# A minibinder against serine O-acetyltransferase

A lone tryptophan, with a broad ring for side chains to rest against, marks this site on serine O-acetyltransferase from Flavobacteriales. The site also takes in neighbouring loops, a strand edge and the enzyme's C-terminal tail. The binder has 76 residues, arranged as a short strand and four helices.

Target sequence: MLFLSKLLYYLLKRPSLKKIQAFGKSPRIGDFCNFTFHHTAKVTIGEKLELRNHCSIRVEKDATLSIGNNVFMNNGCSVNCLEKIEIGENTLFGEGVKLYDHNHEYSSEKVERQKFKKAPIKIGKNCWLGSNVVVLKGVTIGDNSIVGANVTVYKDIPAHSVVVNKSESVIKSVFEFRRI

Starting binder: MEIISLDEFVRQFMEVIKEEGISAEEAKRKAEEVAKKDEPLAQALLFLADLYDDGKTEEEQIKALRELMENLSELR

Backbone model:
Amino acid sequence: MLFLSKLLYYLLKRPSLKKIQAFGKSPRIGDFCNFTFHHTAKVTIGEKLELRNHCSIRVEKDATLSIGNNVFMNNGCSVNCLEKIEIGENTLFGEGVKLYDHNHEYSSEKVERQKFKKAPIKIGKNCWLGSNVVVLKGVTIGDNSIVGANVTVYKDIPAHSVVVNKSESVIKSVFEFRRI
Amino acid sequence: MEIISLDEFVRQFMEVIKEEGISAEEAKRKAEEVAKKDEPLAQALLFLADLYDDGKTEEEQIKALRELMENLSELR
């Protein structure tokens, strides 16, 4: 019974051959994850990718996505690749992290609905992005960096950095110390 | 947004501990109160508080935090 259930699940959920070739060994994919790879996209995903539930990875026409080994994405993460996104090995995403390597083009009078400004995103290896972090087009996050929750990253982050929204001491803010 | 180095993060941790006179137990408790799995700053502070309780120096803490970043799979 259990063996037959696994076989039936495989047959019903079998990804296309191209999607299979994109993934390295031993992925762990949660429920309700969506993968939308255009047939001209170049997607390479390393070993032991782990996605929790409700993650979405979209790679559009002629775009390139590279994900290293041992990357983890918690619930509700979204990768939206229109040009190029790289995610280094061992990088860890909190819940609801979103990557956009693009933005709608606009003129002084209107938003261009079908046209996008694009610039590559590179997230280094061994990075730790907190919940609801948004990474905007053209950003490089250097290796071994920590990004606090709810940060919108709109400029490059050097390697070995800690990023927060607050201007005061990071430590005092986290410990909630208040000066009298 | 504000950006500091990992080494400066550890230095500020030790500075706050010394300035406020916080015990290792109090530092752990406060970090645990704000720690969620997805809040890396609180988790990093809990890690440093444990090292402080073990008698680790600032230099040892910097080395350990850099090593933790290379082994993030242990946190999930």

All structures here are computer models, and all effects on binding are predicted from them rather than measured. Each mutant is built on the baseline, the best design so far, and every swap is in the binder.

## Charged rim and tryptophan patch

Lys37→Glu reverses a charge on helix 2, where the lysine lies near the target's Arg52. The mutant's predicted binding outperforms the baseline. Glu37 forms a salt bridge with that arginine, so the gain probably comes from turning repulsion into attraction. The swap is carried forward.

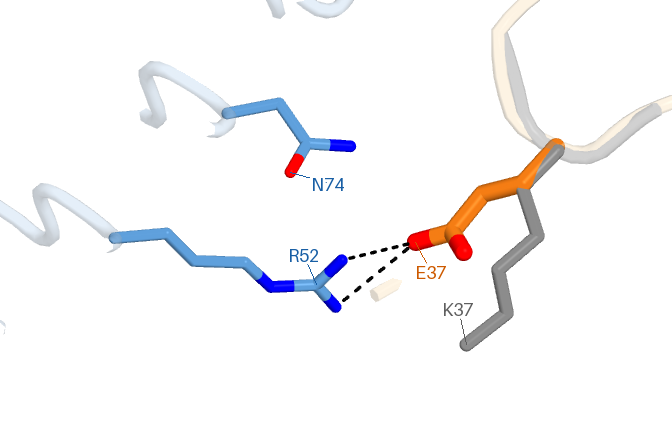
Lys37→Glu, with the old side chain in gray, the new one in orange and the target's Arg52 and Asn74 in blue. Throughout, dashed lines are the polar contacts of just the one model drawn; the text counts only contacts that most of the models share.

Met69→Trp enlarges a helix 4 residue that nestles against the target's Trp128, Asn144 and Ile146. After the swap, predicted affinity is far lower, and methionine stays. No reliable bound arrangement emerges, but a rigid indole plausibly cannot fit where a flexible chain does.

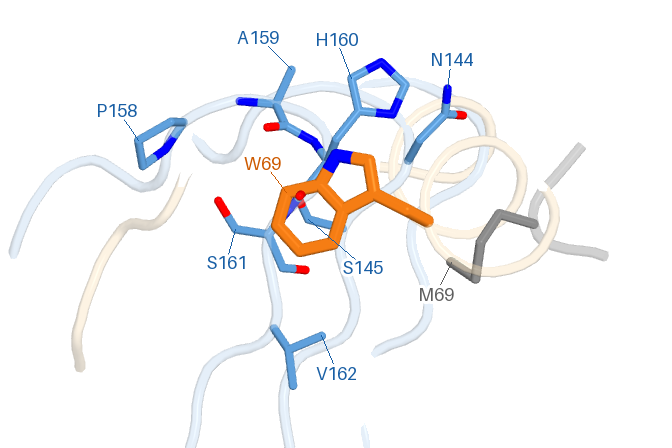
Met69→Trp, laid onto the baseline's pose near target Asn144, His160 and Val162.

## Along the tail

Ile22→Val shortens a residue in the loop after helix 1 that leans on the target's Phe175. Engineered into the baseline, it greatly loosens modelled binding and is dropped. The complex cannot be placed with confidence, so contacts do not explain why one methyl group matters so much.

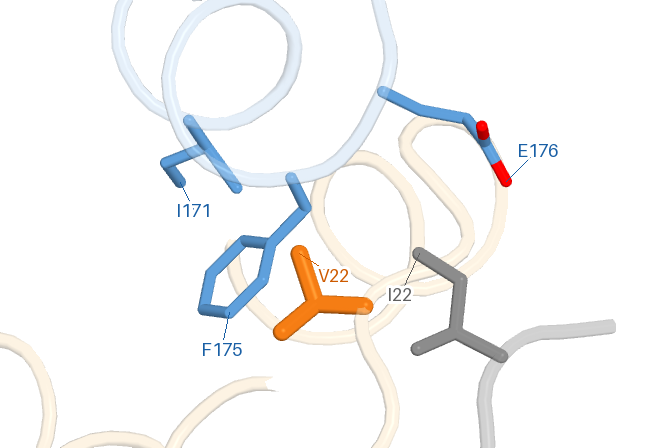
Ile22→Val, overlaid on the baseline's pose beside target Ile171, Phe175 and Glu176.

Gln12→Asn trims a helix 1 amide that only grazes the target's Glu168 and Ile171. Binding holds about steady, per the model. Asn12 still brushes Ile171, and although the binder's Arg76 loses its salt bridge to target Glu50, position 12 itself seems peripheral. The baseline keeps glutamine.

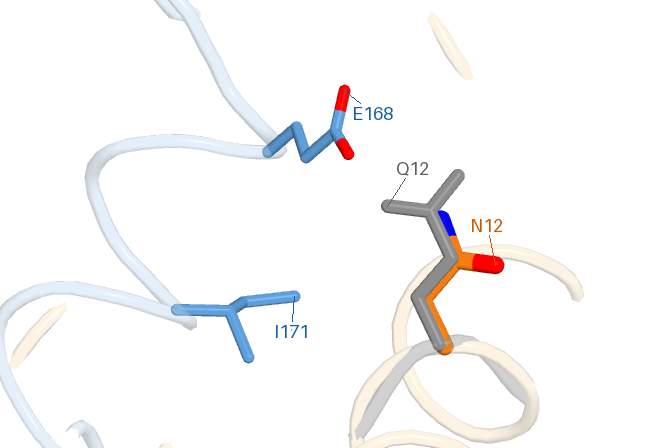
Gln12→Asn beside the target's Glu168 and Ile171.

## Central loops and their flanks

Ile22→Val + Asp38→Tyr pairs the valine beside target Phe175 with a swap in the loop after helix 2. There, Asp38 hydrogen-bonds to the target's Asn74, lies against Gly94 near the like-charged Glu95, and pairs backbones with Ser131. In predicted binding, this mutant falls far short of the baseline and is set aside. Val22 still reaches Phe175, but Tyr38 gives up the aspartate's contacts and merely skims target Ala149. Since Val22 is already costly alone, the tyrosine's share is uncertain.

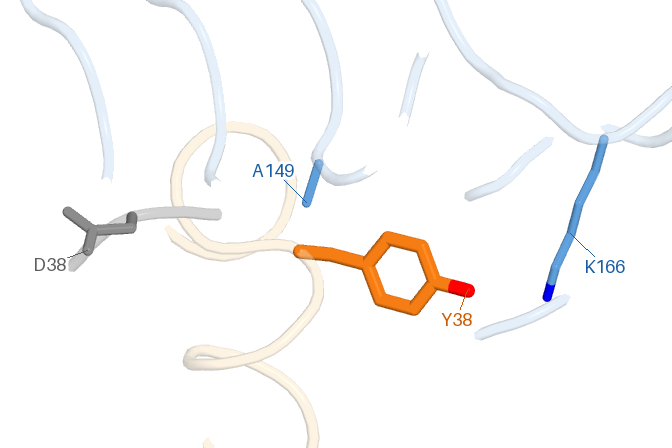
Asp38→Tyr, with the old binder laid onto the new pose near target Ala149 and Lys166.

Val34→Met + Leu41→Ile + Leu72→Val alters helices 2, 3 and 4. Val34 touches target Val174, Leu41 meets target Gly148 and Val164, and Leu72 covers target Leu92, Asn126, Cys127 and Trp128. After these swaps, computed affinity is higher, and all three enter the baseline. Met34 has no lasting target contact, Ile41 keeps the same partners, and Val72 lets go of Cys127. These contacts do not explain the gain, and no single swap can be credited.

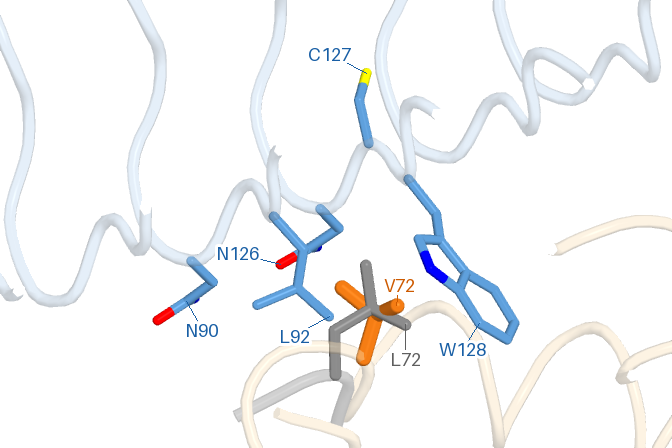
Leu72→Val among the target's Leu92, Asn126, Cys127 and Trp128.

Val16→Tyr + Ser73→Gly changes a helix 1 residue with no steady partner and a helix 4 residue resting on target Asn90. Built into the baseline, the pair roughly preserves predicted binding and is not retained. Tyr16 reaches the target's Ile171, Lys172 and Phe175, while Gly73 makes only glancing contact with target Asn90 and Leu92. A gain may offset a loss, or neither may matter much.

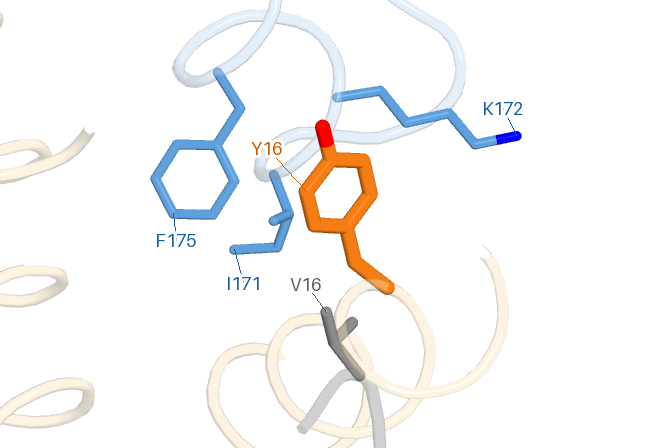
Val16→Tyr beside target Ile171, Lys172 and Phe175.

Asp38→Ile puts a branched hydrocarbon in place of the aspartate that hydrogen-bonds to target Asn74 and the backbones of Glu95 and Ser131. Binding drops sharply, per the model, and aspartate remains. The mutant has no dependable pose; a reasonable inference is that this polar loop suits a small polar side chain better than isoleucine or tyrosine.

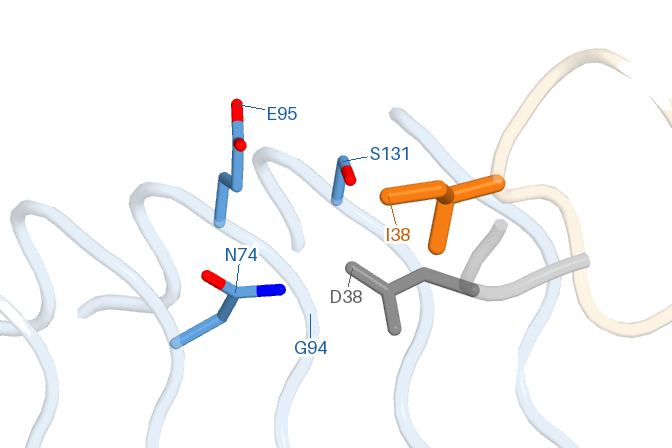
Asp38→Ile with the target's Asn74, Gly94, Glu95 and Ser131.

## Beside the strand edge

Phe9→Tyr adds a hydroxyl to a helix 1 ring that sits on target Val162. The mutant's predicted binding underperforms the baseline, which keeps phenylalanine. Tyr9 touches both Val162 and target Ile171, but the binder's Met69 parts from target Trp128. The hydroxyl may be awkward among nonpolar neighbours and shift the packing.

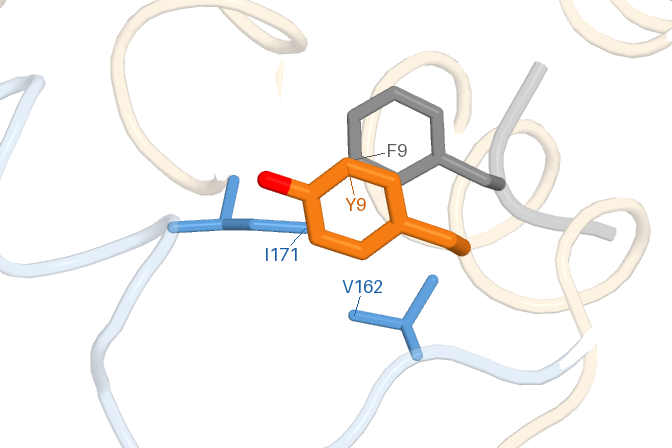
Phe9→Tyr next to target Val162 and Ile171.

Leu6→Trp sits at the start of helix 1, where leucine contacts the target's Ile146 and His160 and shares a backbone hydrogen bond with the latter. After the swap, expected affinity is much lower, so leucine stays. Trp6 keeps that bond and reaches target Asn144 and Ser161, but leaves Ile146, while the binder's Met69 loses Asn144. The large ring probably crowds a patch that leucine and methionine share comfortably.

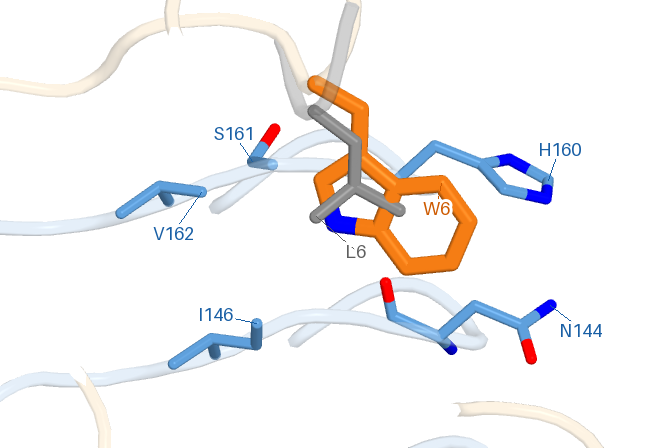
Leu6→Trp amid target Asn144, Ile146, His160 and Ser161.

## Around the tryptophan

Glu15→Arg + Pro40→Asn combines a helix 1 position lacking steady target contact with a helix 3 proline set against target Trp128, Gly130 and Ile146. Engineered into the baseline, the pair tightens predicted binding, and both swaps are kept. Arg15 likewise finds no lasting partner, whereas Asn40 hydrogen-bonds to the target backbone at Trp128, Val147 and Ala149. The binder's Asp38 also trades its bond to target Asn74 for one to the Ala149 backbone. An amide satisfying exposed backbone groups is the likeliest explanation, though neither swap is tested alone.

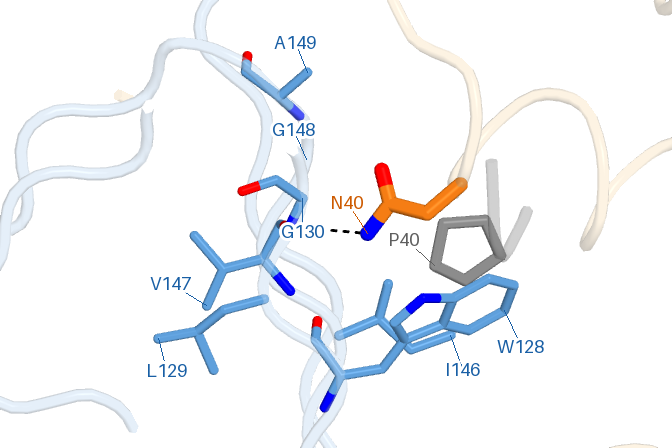
Pro40→Asn with the target's Trp128, Gly130, Val147 and Ala149.

Met69→His brings a polar ring to the position touching target Trp128, Asn144 and Ile146. Modelled binding falls steeply, and the baseline stands. His69 leaves those partners for target Asn126. Taken with the tryptophan mutant, this suggests a need for a slim, flexible, nonpolar chain.

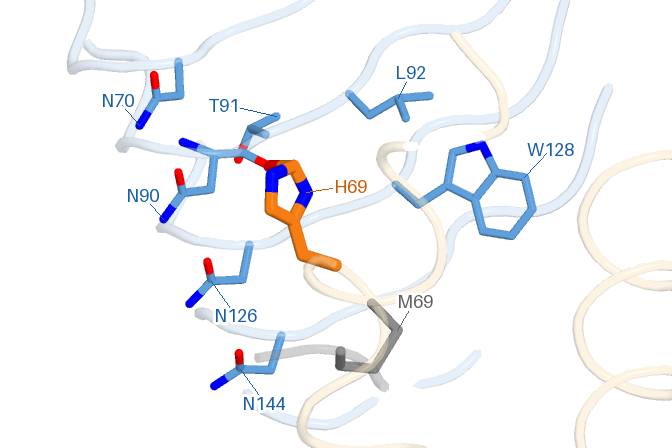
Met69→His near target Asn126, Trp128 and Asn144.

Val16→Leu + Glu37→Ala + Asn40→Pro replaces a valine now touching target Phe175, a glutamate now making a backbone hydrogen bond with target Asn150, and the asparagine bonded to the target's main chain. The mutant's predicted binding trails the baseline by a wide margin, and it is discarded. Leu16 adds contacts with target Ile171 and Lys172, but Ala37 has no steady partner, and Pro40 rests on target Trp128 and Gly130 without hydrogen bonds. The lost polar contacts probably outweigh the added packing, although the swaps cannot be separated.

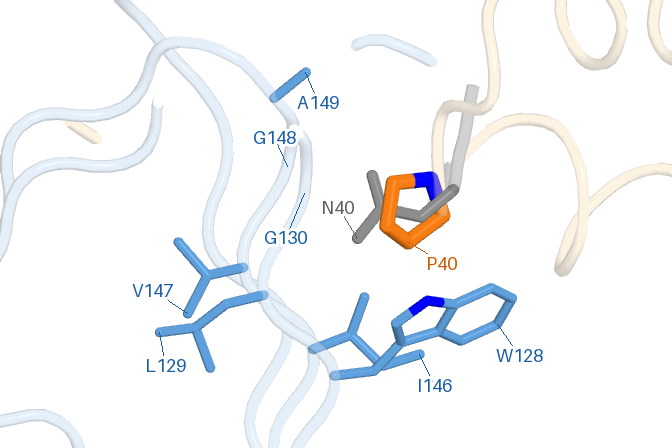
Asn40→Pro beside target Trp128, Gly130, Val147 and Ala149.

Ser5→Glu + Val72→Tyr changes a strand residue that skims target His160, Ser161 and Val162, along with the valine lying on target Asn126 and Trp128. After these swaps, computed affinity is far lower, and neither is kept. Glu5 remains marginal, while Tyr72 abandons the valine's partners for target Leu92. Tyrosine may be too bulky where leucine and valine both fit, but the new charge could also contribute.

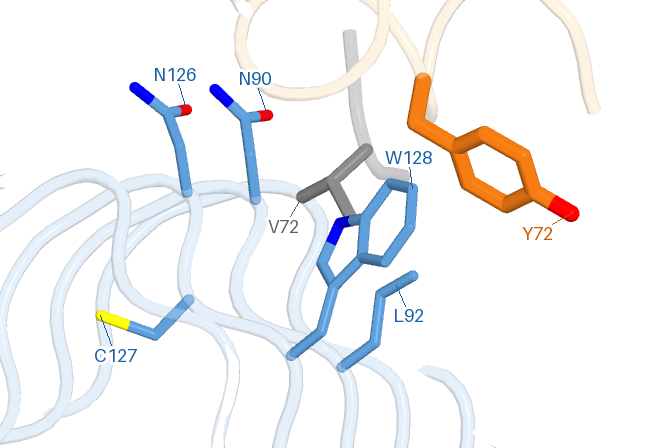
Val72→Tyr among target Leu92, Asn126 and Trp128.

Ala27→Ile + Asn40→Met enlarges a helix 2 residue touching target Phe175 and replaces the amide bonded to the target backbone around Trp128. Introduced into the baseline, the pair markedly loosens predicted binding and is left behind. Ile27 still meets Phe175, and Met40 lies on target Trp128 and Gly130 with no hydrogen bonds. This again points to the amide's value, though crowding at position 27 is not excluded.

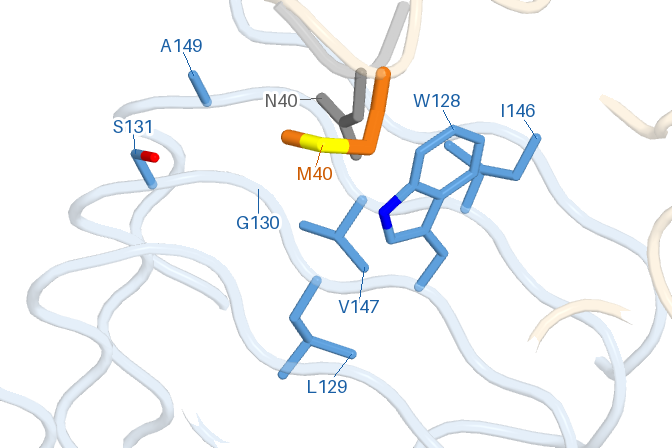
Asn40→Met with target Trp128, Gly130, Val147 and Ala149.

Ser73→Thr adds a methyl group to a serine that hydrogen-bonds to target Asn70 and rests on Asn90. Binding stays about level, per the model, and serine is retained. Thr73 keeps those contacts and adds target Thr91 and Leu92, while the binder's Arg76 loses its bond to the Asn70 backbone. The position appears tolerant of small residues.

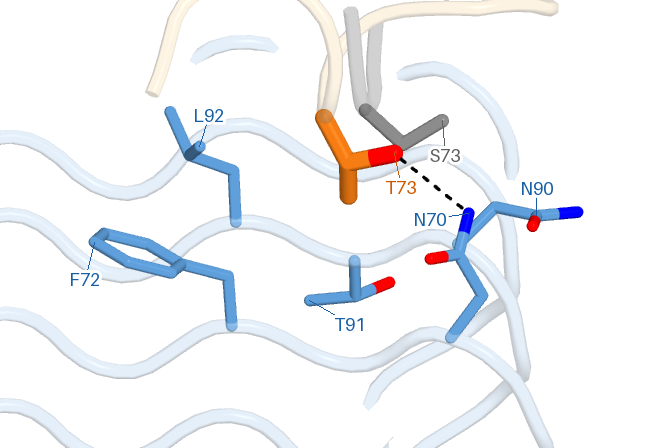
Ser73→Thr beside target Asn70, Asn90, Thr91 and Leu92.

## The interface as a whole

The best design carries Glu15→Arg + Val34→Met + Lys37→Glu + Pro40→Asn + Leu41→Ile + Leu72→Val. Its predicted binding is far better than that of the starting binder, and its interface is modelled with confidence.

Final binder: MEIISLDEFVRQFMRVIKEEGISAEEAKRKAEEMAKEDENIAQALLFLADLYDDGKTEEEQIKALRELMENVSELR

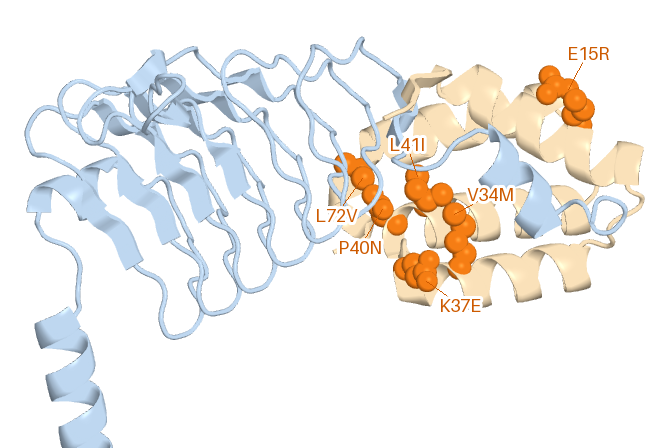
The final complex, with the target pale blue, the binder pale orange and side chains that differ from the start as orange spheres.

The predictions favor a binder that pairs the backbone of its residues 2 and 4 with the target strand at Val164 and Val162, and surrounds target Trp128 and Ile146 with moderately sized nonpolar chains: Leu6, Met69, Val72 and Leu75. Binder Phe9 covers target Val162, Ile22 joins a hydrophobic cluster around target Phe175, and Arg76 pairs with target Glu50.

At the central loops, they favor polar binder residues: aspartate at 38, asparagine at 40 to engage the target backbone, and glutamate over lysine at 37, although its early salt bridge is absent from the final model. Binder positions 12 and 73 tolerate conservative swaps. The predictions argue against rings at 6, 69 and probably 72, a hydroxyl on the ring at 9, a shorter chain at 22, and hydrophobic replacements at 38 and probably 40.